# A minibinder at the strand edge of a bacterial thioesterase

## The starting design

The starting design is a 76-residue minibinder that lays its first strand alongside a strand of the bacterial Tol-Pal system-associated acyl-CoA thioesterase.

Target sequence: MHSIKYRTYYEDTDAQGVVYYANYLRFIERARTEYLREFGYQQKELLKKNVIFIVRKLSIKYLSPVYLDEIIRIESNLRKVKKLSFNFLQEIYNEDNQKVCEAEVFCGSIDAETRKPFMLPFEIQKKMIKESS

Starting binder: GSFKFGLRVEFPDRGSKDPNKMQVIDIELETENSSAIDFLAEVLNEAIKEGKNKKEIAKELRKEFSKFLNTKITIS

The two are predicted to dock like this:
């Protein structure tokens, strides 16, 4: 399990100071990027191996609003690792430890040049399976 | 090339007497336009904040995406 914190700013909010729901997608994307970085897979290194990860499907549940200047905590867990795919379960908590959002993100592995499905390199797959347990 | 993207959103049903009632909208895009996902998120964001229900959102999405070349949207 991986966790990051983010303070919301004016750019994240509407005129009433409520965080745009679309920005939750950005927050969880950054959390996944940092998860992979700490796991040892920087996006630059993956690209050198001709691998990119894409989001094929995203299921998101907006439970409670987040307001300007609040600090959110984003927890990310890796799930269901397979040869061509893996999932993230991501949850966002406010400062009162209330869950404000939860998402399941269905990721695929593709060849960076052809953009066709590309099997996860075995070493990456092994590490992901170990981390997901 | 064309790609597919699926989005499932659960959000409060503000038109219901039950304050805990949720609505679910499932959207599939098949598109050659990479900006379609961001546009989808923007339309959904505004519609949900305005308290629109699933039927109203679906109508708005079909209208807005009729302007997008090489894009098919399916809403359920």
């Amino acid at each position: 399990m991986h966790s990051i914190k983010y303070r919301t700013y004016y750019e994240d909010t509407d005129a009433q100071g409520v965080v745009y729901y679309a920005n939750y997608l950005r927050f969880i994307e950054r959390a996944r990027t940092e998860y992979l970085r700490e796991f040892g897979y920087q996006q630059k290194e993956l690209l050198k191996k001709n691998v990119i990860f894409i989001v094929r499907k995203l299921s998101i549940k907006y439970l409670s609003p987040v307001y300007l200047d609040e600090i959110i905590r984003i927890e990310s867990n890796l799930r269901k690792v397979k040869k061509l795919s893996f999932n993230f379960l991501q949850e966002i908590y406010n400062e009162d430890n209330q869950k404000v959002c939860e998402a399941e993100v269905f990721c695929g592995s593709i060849d960076a040049e052809t953009r066709k499905p590309f099997m996860l390199p075995f070493e990456i797959q092994k590490k992901m399976i170990k981390e997901s347990s | 090339g064309s790609f597919k993207f699926g989005l499932r959103v659960e959000f409060p049903d503000r038109g219901s007497k039950d304050p805990n009632k949720m609505q679910v909208i499932d959207i599939e895009l098949e598109t050659e336009n990479s900006s379609a996902i961001d546009f989808l998120a923007e339309v959904l964001n505004e519609a949900i904040k305005e308290g629109k229900n699933k039927k109203e959102i679906a109508k708005e999405l079909r209208k807005e995406f009729s302007k997008f070349l090489n894009t098919k949207i399916t809403i359920s």

Binder Gly6, Arg8 and Glu10 form backbone hydrogen bonds with target Arg56, Leu58, Ile60 and Tyr62. Between these rungs, binder Phe5, Leu7 and Val9 rest against target Val55, Leu58, Ile60 and Tyr62. The binder's first helix supplies a second patch, where Asn45, Ile48 and Lys49 meet target Asp14, Tyr20 and Tyr21.

All structures here are predicted, and each outcome comes from comparing computed interface scores, not from measurement. Every trial modifies the incumbent, the best design so far, and is judged against it. Substitutions always refer to the binder.

## The helix patch and the neighbouring strands

Trial 1 makes K49Q, replacing a helix lysine that leans against target Asp14. Predicted affinity rises sharply, and this variant becomes the incumbent. Gln49 hydrogen-bonds to target Asp14 and the Tyr21 backbone while contacting Tyr20. Binder Asn45 and Ile48 also reach target Tyr62, although Glu10 loses a salt bridge to target Lys61. An amide can both donate and accept hydrogen bonds, which probably suits this loop better than lysine's charge.

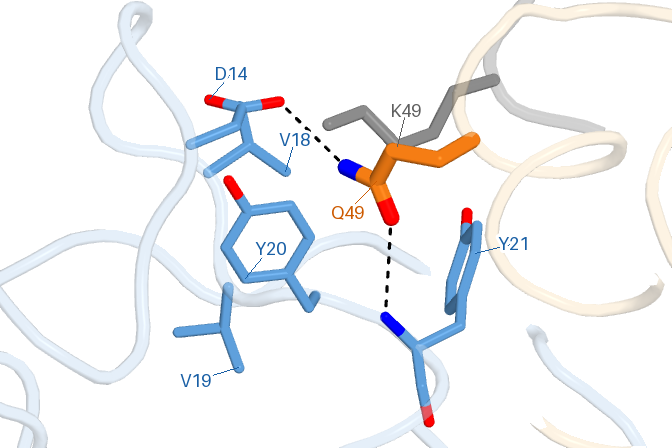
K49Q beside target Asp14, Tyr20 and Tyr21, with the old side chain gray, the new one orange and target residues blue. The close-ups each come from a single predicted structure, whose polar contacts are dashed; some don't hold up in repeat predictions, and the text doesn't count them.

Trial 2 combines F5L/F11Y/I48L/Q49H. Phe5 contacts target Val55 and Arg56, Phe11 grazes target Tyr62, Ile48 meets both target Tyr21 and Tyr62, and Gln49 holds its new hydrogen bonds. The variant is far inferior by the score. His49 keeps the bond to target Asp14 but not to the Tyr21 backbone, Leu5 hardly reaches its partners, and Leu48 misses target Tyr62. Any of these losses could contribute.

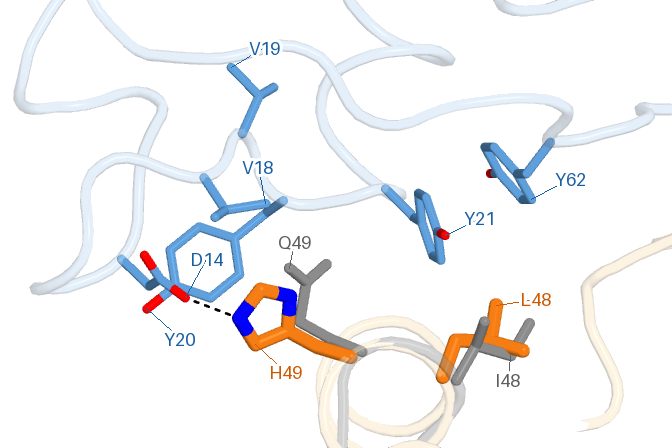
Q49H and I48L near target Asp14, Tyr20, Tyr21 and Tyr62.

Trial 3 changes the first strand with F5Q/L7M/R8N/P12V. Phe5 sits as before, Leu7 and Arg8 contact target Leu58 and Ser59 respectively, and Pro12 brushes target Tyr62. Predicted affinity falls steeply. Met7 and Asn8 preserve their predecessors' contacts, whereas Gln5 and Val12 make little or none. Losing the phenyl ring is a plausible cause, though it is not isolated here.

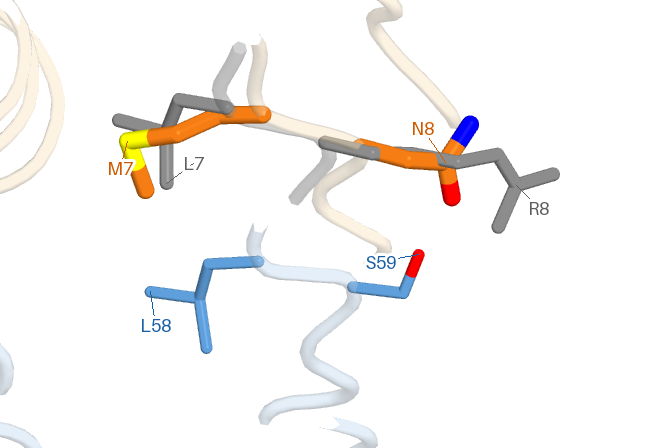
R8N and L7M opposite target Leu58 and Ser59.

Trial 4 introduces R14F/M22R/E30K/N45G. Binder Arg14, in a loop, skims target Tyr21. On the second strand, Met22 skims target Tyr62 and Leu63, and Glu30 has no steady partner. Asn45 touches target Tyr21 and Ala22 and hydrogen-bonds to Tyr62. Predicted affinity rises, so all four substitutions carry forward. Arg22 bonds to the target Tyr62 backbone, Phe11 settles against that residue, and Gln49 adds bonds to the backbone of target Val18 and Val19. Phe14 and Lys30 make no steady contact, and Gly45 very little. Glycine may let the helix sit closer, but the credit belongs to the group.

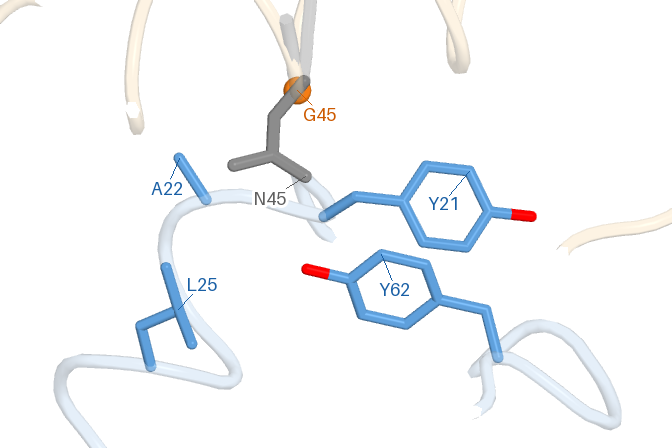
N45G facing target Tyr21, Ala22, Leu25 and Tyr62.

Trial 5 tests L7R/R8Y/P12V/R22G, altering the side chains that meet target Leu58 and Ser59, the proline near target Tyr62 and the arginine bonded to its backbone. By the score, the result is far inferior. The binder can no longer be placed with confidence, so its contacts cannot be read. A charge at the hydrophobic position 7 is one suspect.

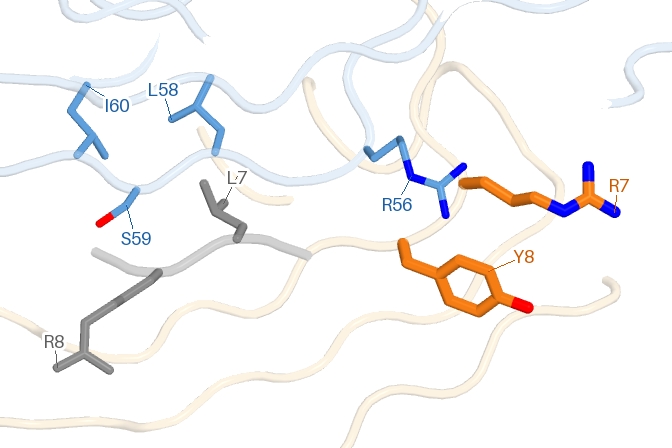
R8Y and L7R near target Arg56, Leu58, Ser59 and Ile60, with the variant laid onto the earlier design's pose.

Trial 6 makes I48L alone, where isoleucine lies against target Tyr21 and Tyr62. The variant is superior by the score and becomes the incumbent. Leu48 touches the same tyrosines, and binder Phe11 loses its contact with target Tyr62, so the contacts do not explain the gain. Leucine may fit the rings better or favour the helix. Its presence in trial 2 shows how a useful substitution can be hidden in a group, although the background has also changed.

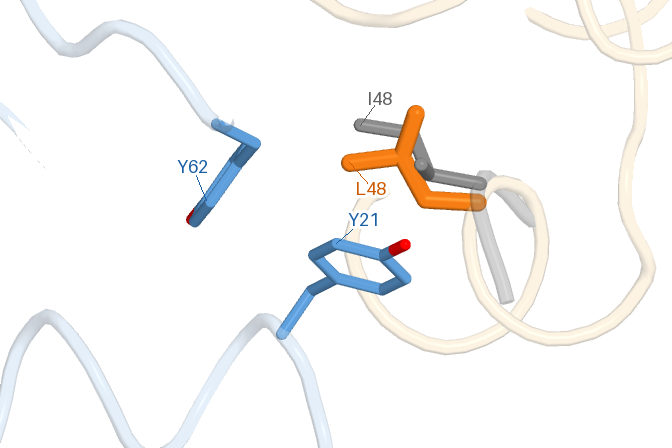
I48L against target Tyr21 and Tyr62.

## Along the paired strands

Trial 7 applies R8Q/E10G/F11L/R22D. Arg8 and Glu10 lie against target Ser59 and Lys61 respectively, Phe11 just reaches target Tyr62, and Arg22 bonds to that tyrosine's backbone. A large fall in predicted affinity follows. The strands stay paired and Gln8 gains a hydrogen bond to target Ser59. However, Gly10 gives up target Lys61, Asp22 has no steady partner, and Gln49 loses its bond to target Val18. Glycine may also loosen the strand.

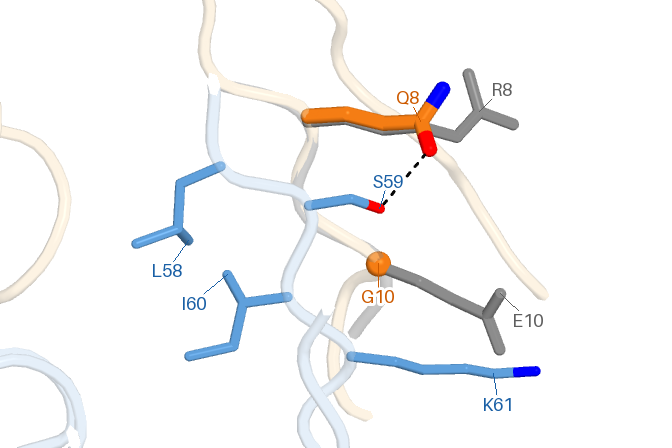
R8Q and E10G across from target Leu58, Ser59, Ile60 and Lys61.

Trial 8 isolates R8Q, at the arginine beside target Ser59. Predicted affinity is essentially unchanged, and the incumbent stays. Gln8 again hydrogen-bonds to the serine, to no evident benefit, perhaps because water would serve as well. The previous fall therefore probably involves the other substitutions.

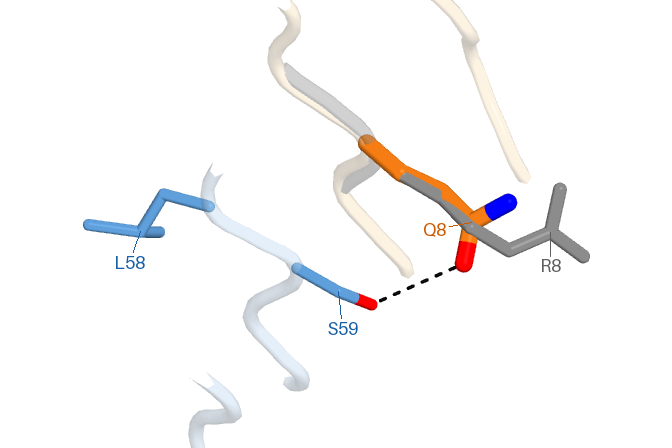
R8Q beside target Leu58 and Ser59.

Trial 9 makes G6L, at a glycine whose backbone bonds to target Arg56 and Leu58. The score is level with the incumbent's, and glycine is retained. Leu6 preserves the pairing and touches target Lys57, while Phe5 reaches target Leu58. There is apparently room for a side chain here, but little reward for this one.

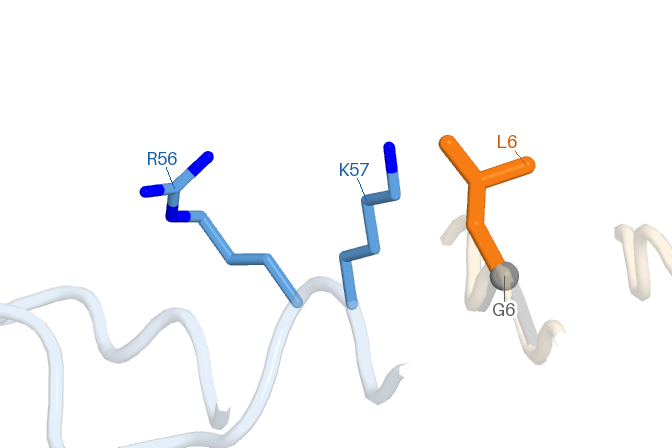
G6L next to target Arg56 and Lys57.

## Hydrophobic patches and the Asp14 loop

Trial 10 makes A41K in the helix, where alanine only brushes target Ala22 and Leu25. Predicted affinity holds steady, and the substitution is not adopted. Lys41 rests against target Leu25, presumably through its hydrocarbon stem, but this added contact seems to count for little.

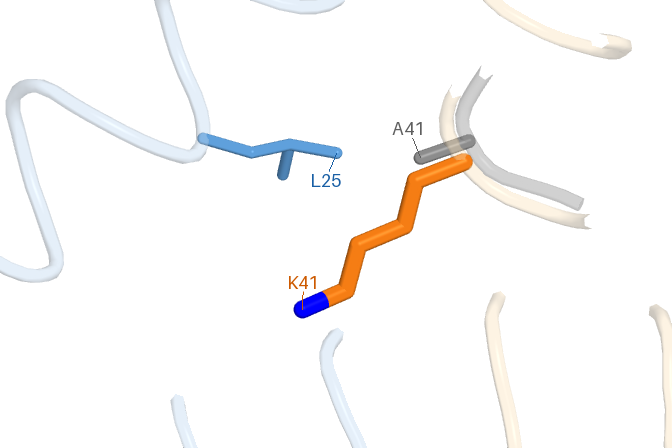
A41K near target Leu25.

Trial 11 tests F5Q, replacing the ring that covers target Val55. Predicted affinity falls. Gln5 trades that packing for a hydrogen bond to the valine's backbone. Elsewhere, binder Ser34 bonds to target Arg115 and Ala41 meets target Leu25. These gains do not compensate, suggesting that hydrophobic cover of the valine is worth more.

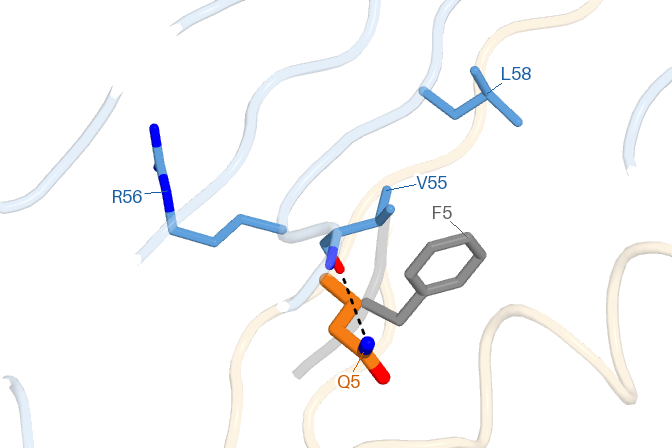
F5Q beside target Val55, Arg56 and Leu58.

Trial 12 brings together E10H/P12S/R22K/L48F. Glu10 contacts target Lys61, while Pro12, Arg22 and Leu48 surround target Tyr62, with the leucine also touching target Tyr21. This design is far inferior by the score. Its placement is too uncertain to assign contacts. Phenylalanine might crowd the tyrosines, but that remains a guess.

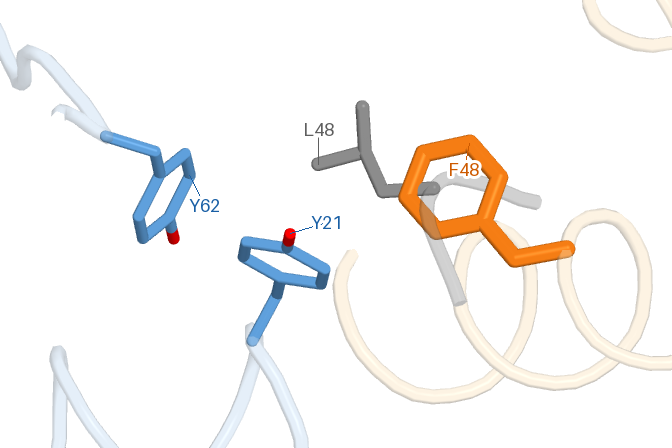
L48F near target Tyr21 and Tyr62, with the variant laid onto the earlier design's pose.

Trial 13 returns to the ring over target Val55 with F5E. Predicted affinity falls heavily. Glu5 leaves the valine and only grazes target Arg56, forming no salt bridge. New contacts from binder Ile37 to target Val55, and from binder Ala41 to target Leu25, do not rescue it. A charge probably suits this nonpolar spot even less than glutamine's neutral amide.

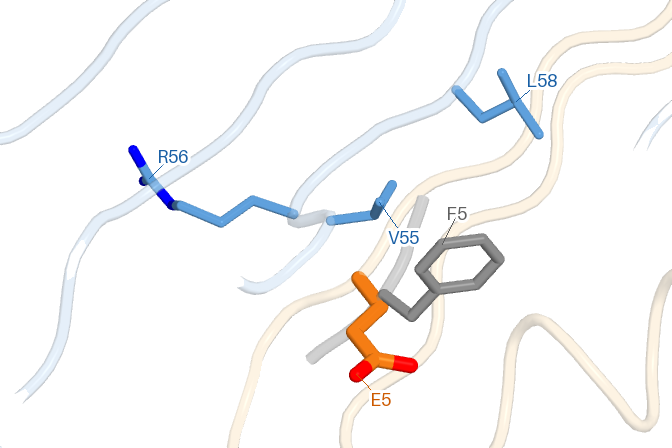
F5E beside target Val55, Arg56 and Leu58.

Trial 14 makes the reversion Q49K. Gln49 currently hydrogen-bonds to target Asp14 and to the backbone of Val18, Val19 and Tyr21. The revertant is far inferior by the score. Lys49 still touches target Asp14 and Tyr20 but forms none of those bonds. With trial 1, this suggests that precise hydrogen bonding matters more here than an opposite charge near the aspartate.

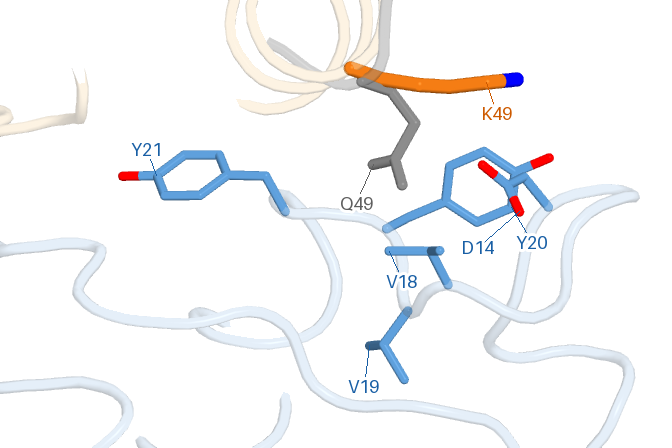
Q49K among target Asp14, Val18, Val19, Tyr20 and Tyr21.

## Around the strand's far end and the tyrosines

Trial 15 makes V9M, at the valine nestled against target Ile60 and Tyr62. Predicted affinity falls. Met9 has the same partners, so the contacts offer no explanation. Valine's compact, branched shape favours strands and may fit better than a long, flexible chain.

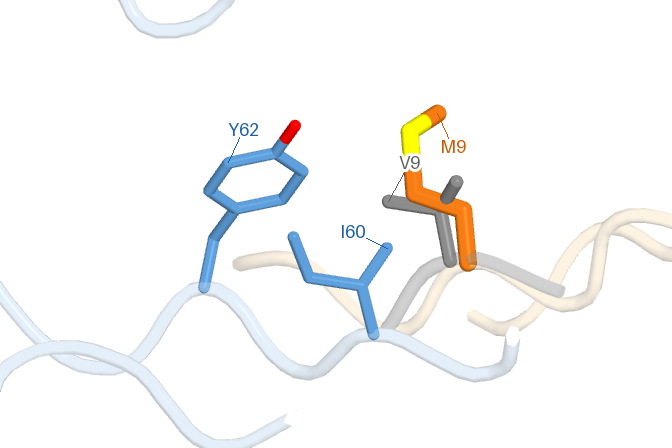
V9M against target Ile60 and Tyr62.

Trial 16 tries R8Y, again at the arginine beside target Ser59. The score hardly moves, and arginine stays. Tyr8 keeps both the serine contact and the backbone bonds to target Leu58 and Ile60. Since arginine, glutamine and tyrosine fare alike, this position probably contributes mainly through its backbone.

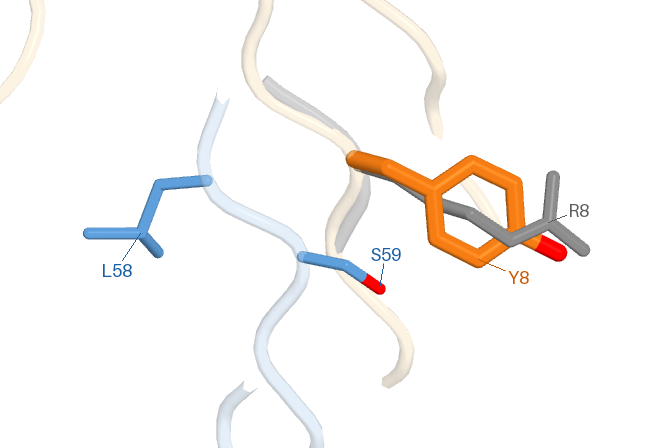
R8Y beside target Leu58 and Ser59.

Trial 17 makes L48M, where leucine meets target Tyr21 and Tyr62. Predicted affinity is about the same, leaving the incumbent in place. Met48 touches both rings, while binder Phe5 and Phe11 pick up target Leu58 and Tyr62 respectively. Like leucine, and unlike isoleucine, methionine is unbranched next to the backbone, which may be what this site prefers.

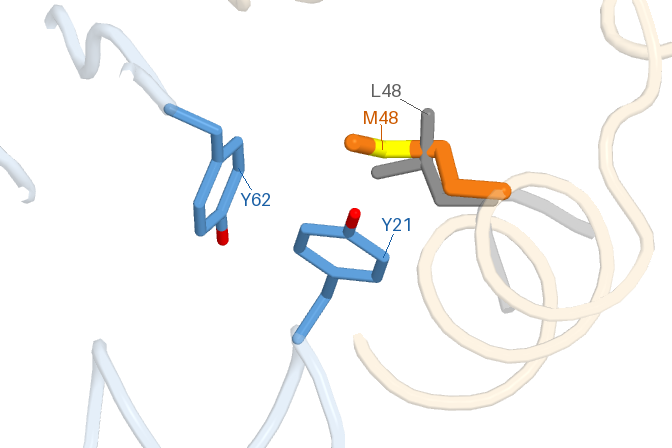
L48M against target Tyr21 and Tyr62.

Trial 18 combines F5W/A41W/L48P/Q49K. Phe5 covers target Val55, Ala41 lies near target Ala22 and Leu25, Leu48 meets both target tyrosines, and Gln49 bonds to the target's Asp14 loop. Predicted affinity falls a long way. Trp5 contacts target Val55 and Arg56, and Trp41 reaches target Leu25 and Leu58, but Pro48 loses target Tyr62 and Lys49 has no steady contact. Q49K is costly even alone, and proline probably distorts the helix, so the tryptophans cannot be judged separately.

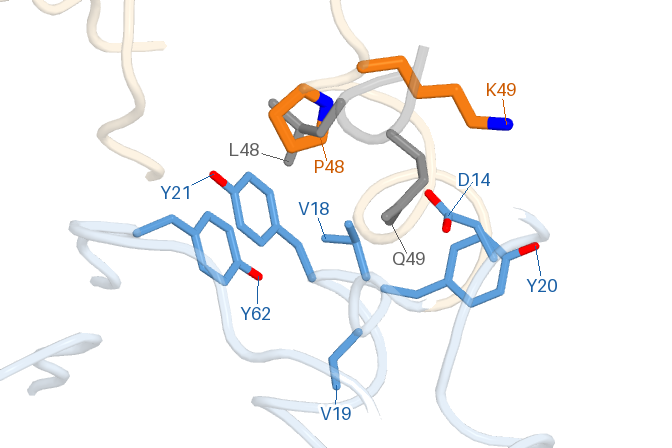
Q49K and L48P near target Asp14, Tyr20, Tyr21 and Tyr62.

## The whole interface

The best design is the incumbent from trial 6, carrying R14F/M22R/E30K/N45G/I48L/K49Q. Its interface is confidently modelled, and its predicted affinity is far above that of the start.

Final binder: GSFKFGLRVEFPDFGSKDPNKRQVIDIELKTENSSAIDFLAEVLGEALQEGKNKKEIAKELRKEFSKFLNTKITIS

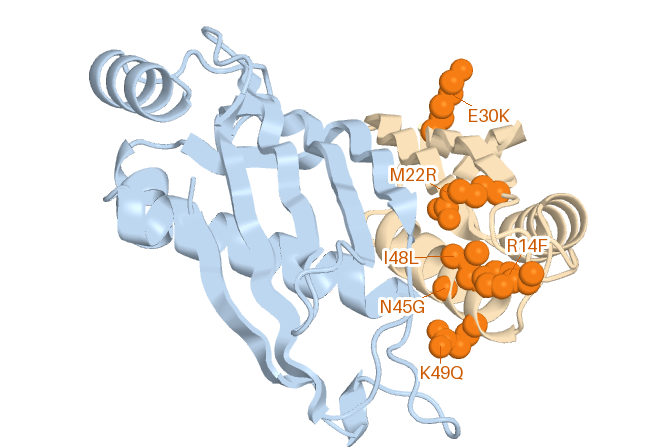
The final complex, with the target pale blue, the binder pale orange and side chains that differ from the start as orange spheres.

The predictions favour a binder that pairs its backbone with target Arg56 through Tyr62 and backs that pairing with hydrophobic side chains. These are phenylalanine at binder position 5 over target Val55, and compact valine at position 9 against target Ile60 and Tyr62. Binder Leu7 covers target Leu58 and Arg22 bonds to the target Tyr62 backbone, though neither is tested alone.

On the helix, the clearest preference is glutamine at binder position 49, hydrogen-bonding to target Asp14 and the nearby backbone. Position 48 favours leucine or methionine against target Tyr21 and Tyr62. Binder positions 6, 8 and 41 tolerate the single substitutions tried, without gaining from them.

The predictions argue against glutamine or glutamate at binder position 5, methionine at 9 and lysine at 49. They also caution against valuing an added contact if it displaces well-matched packing.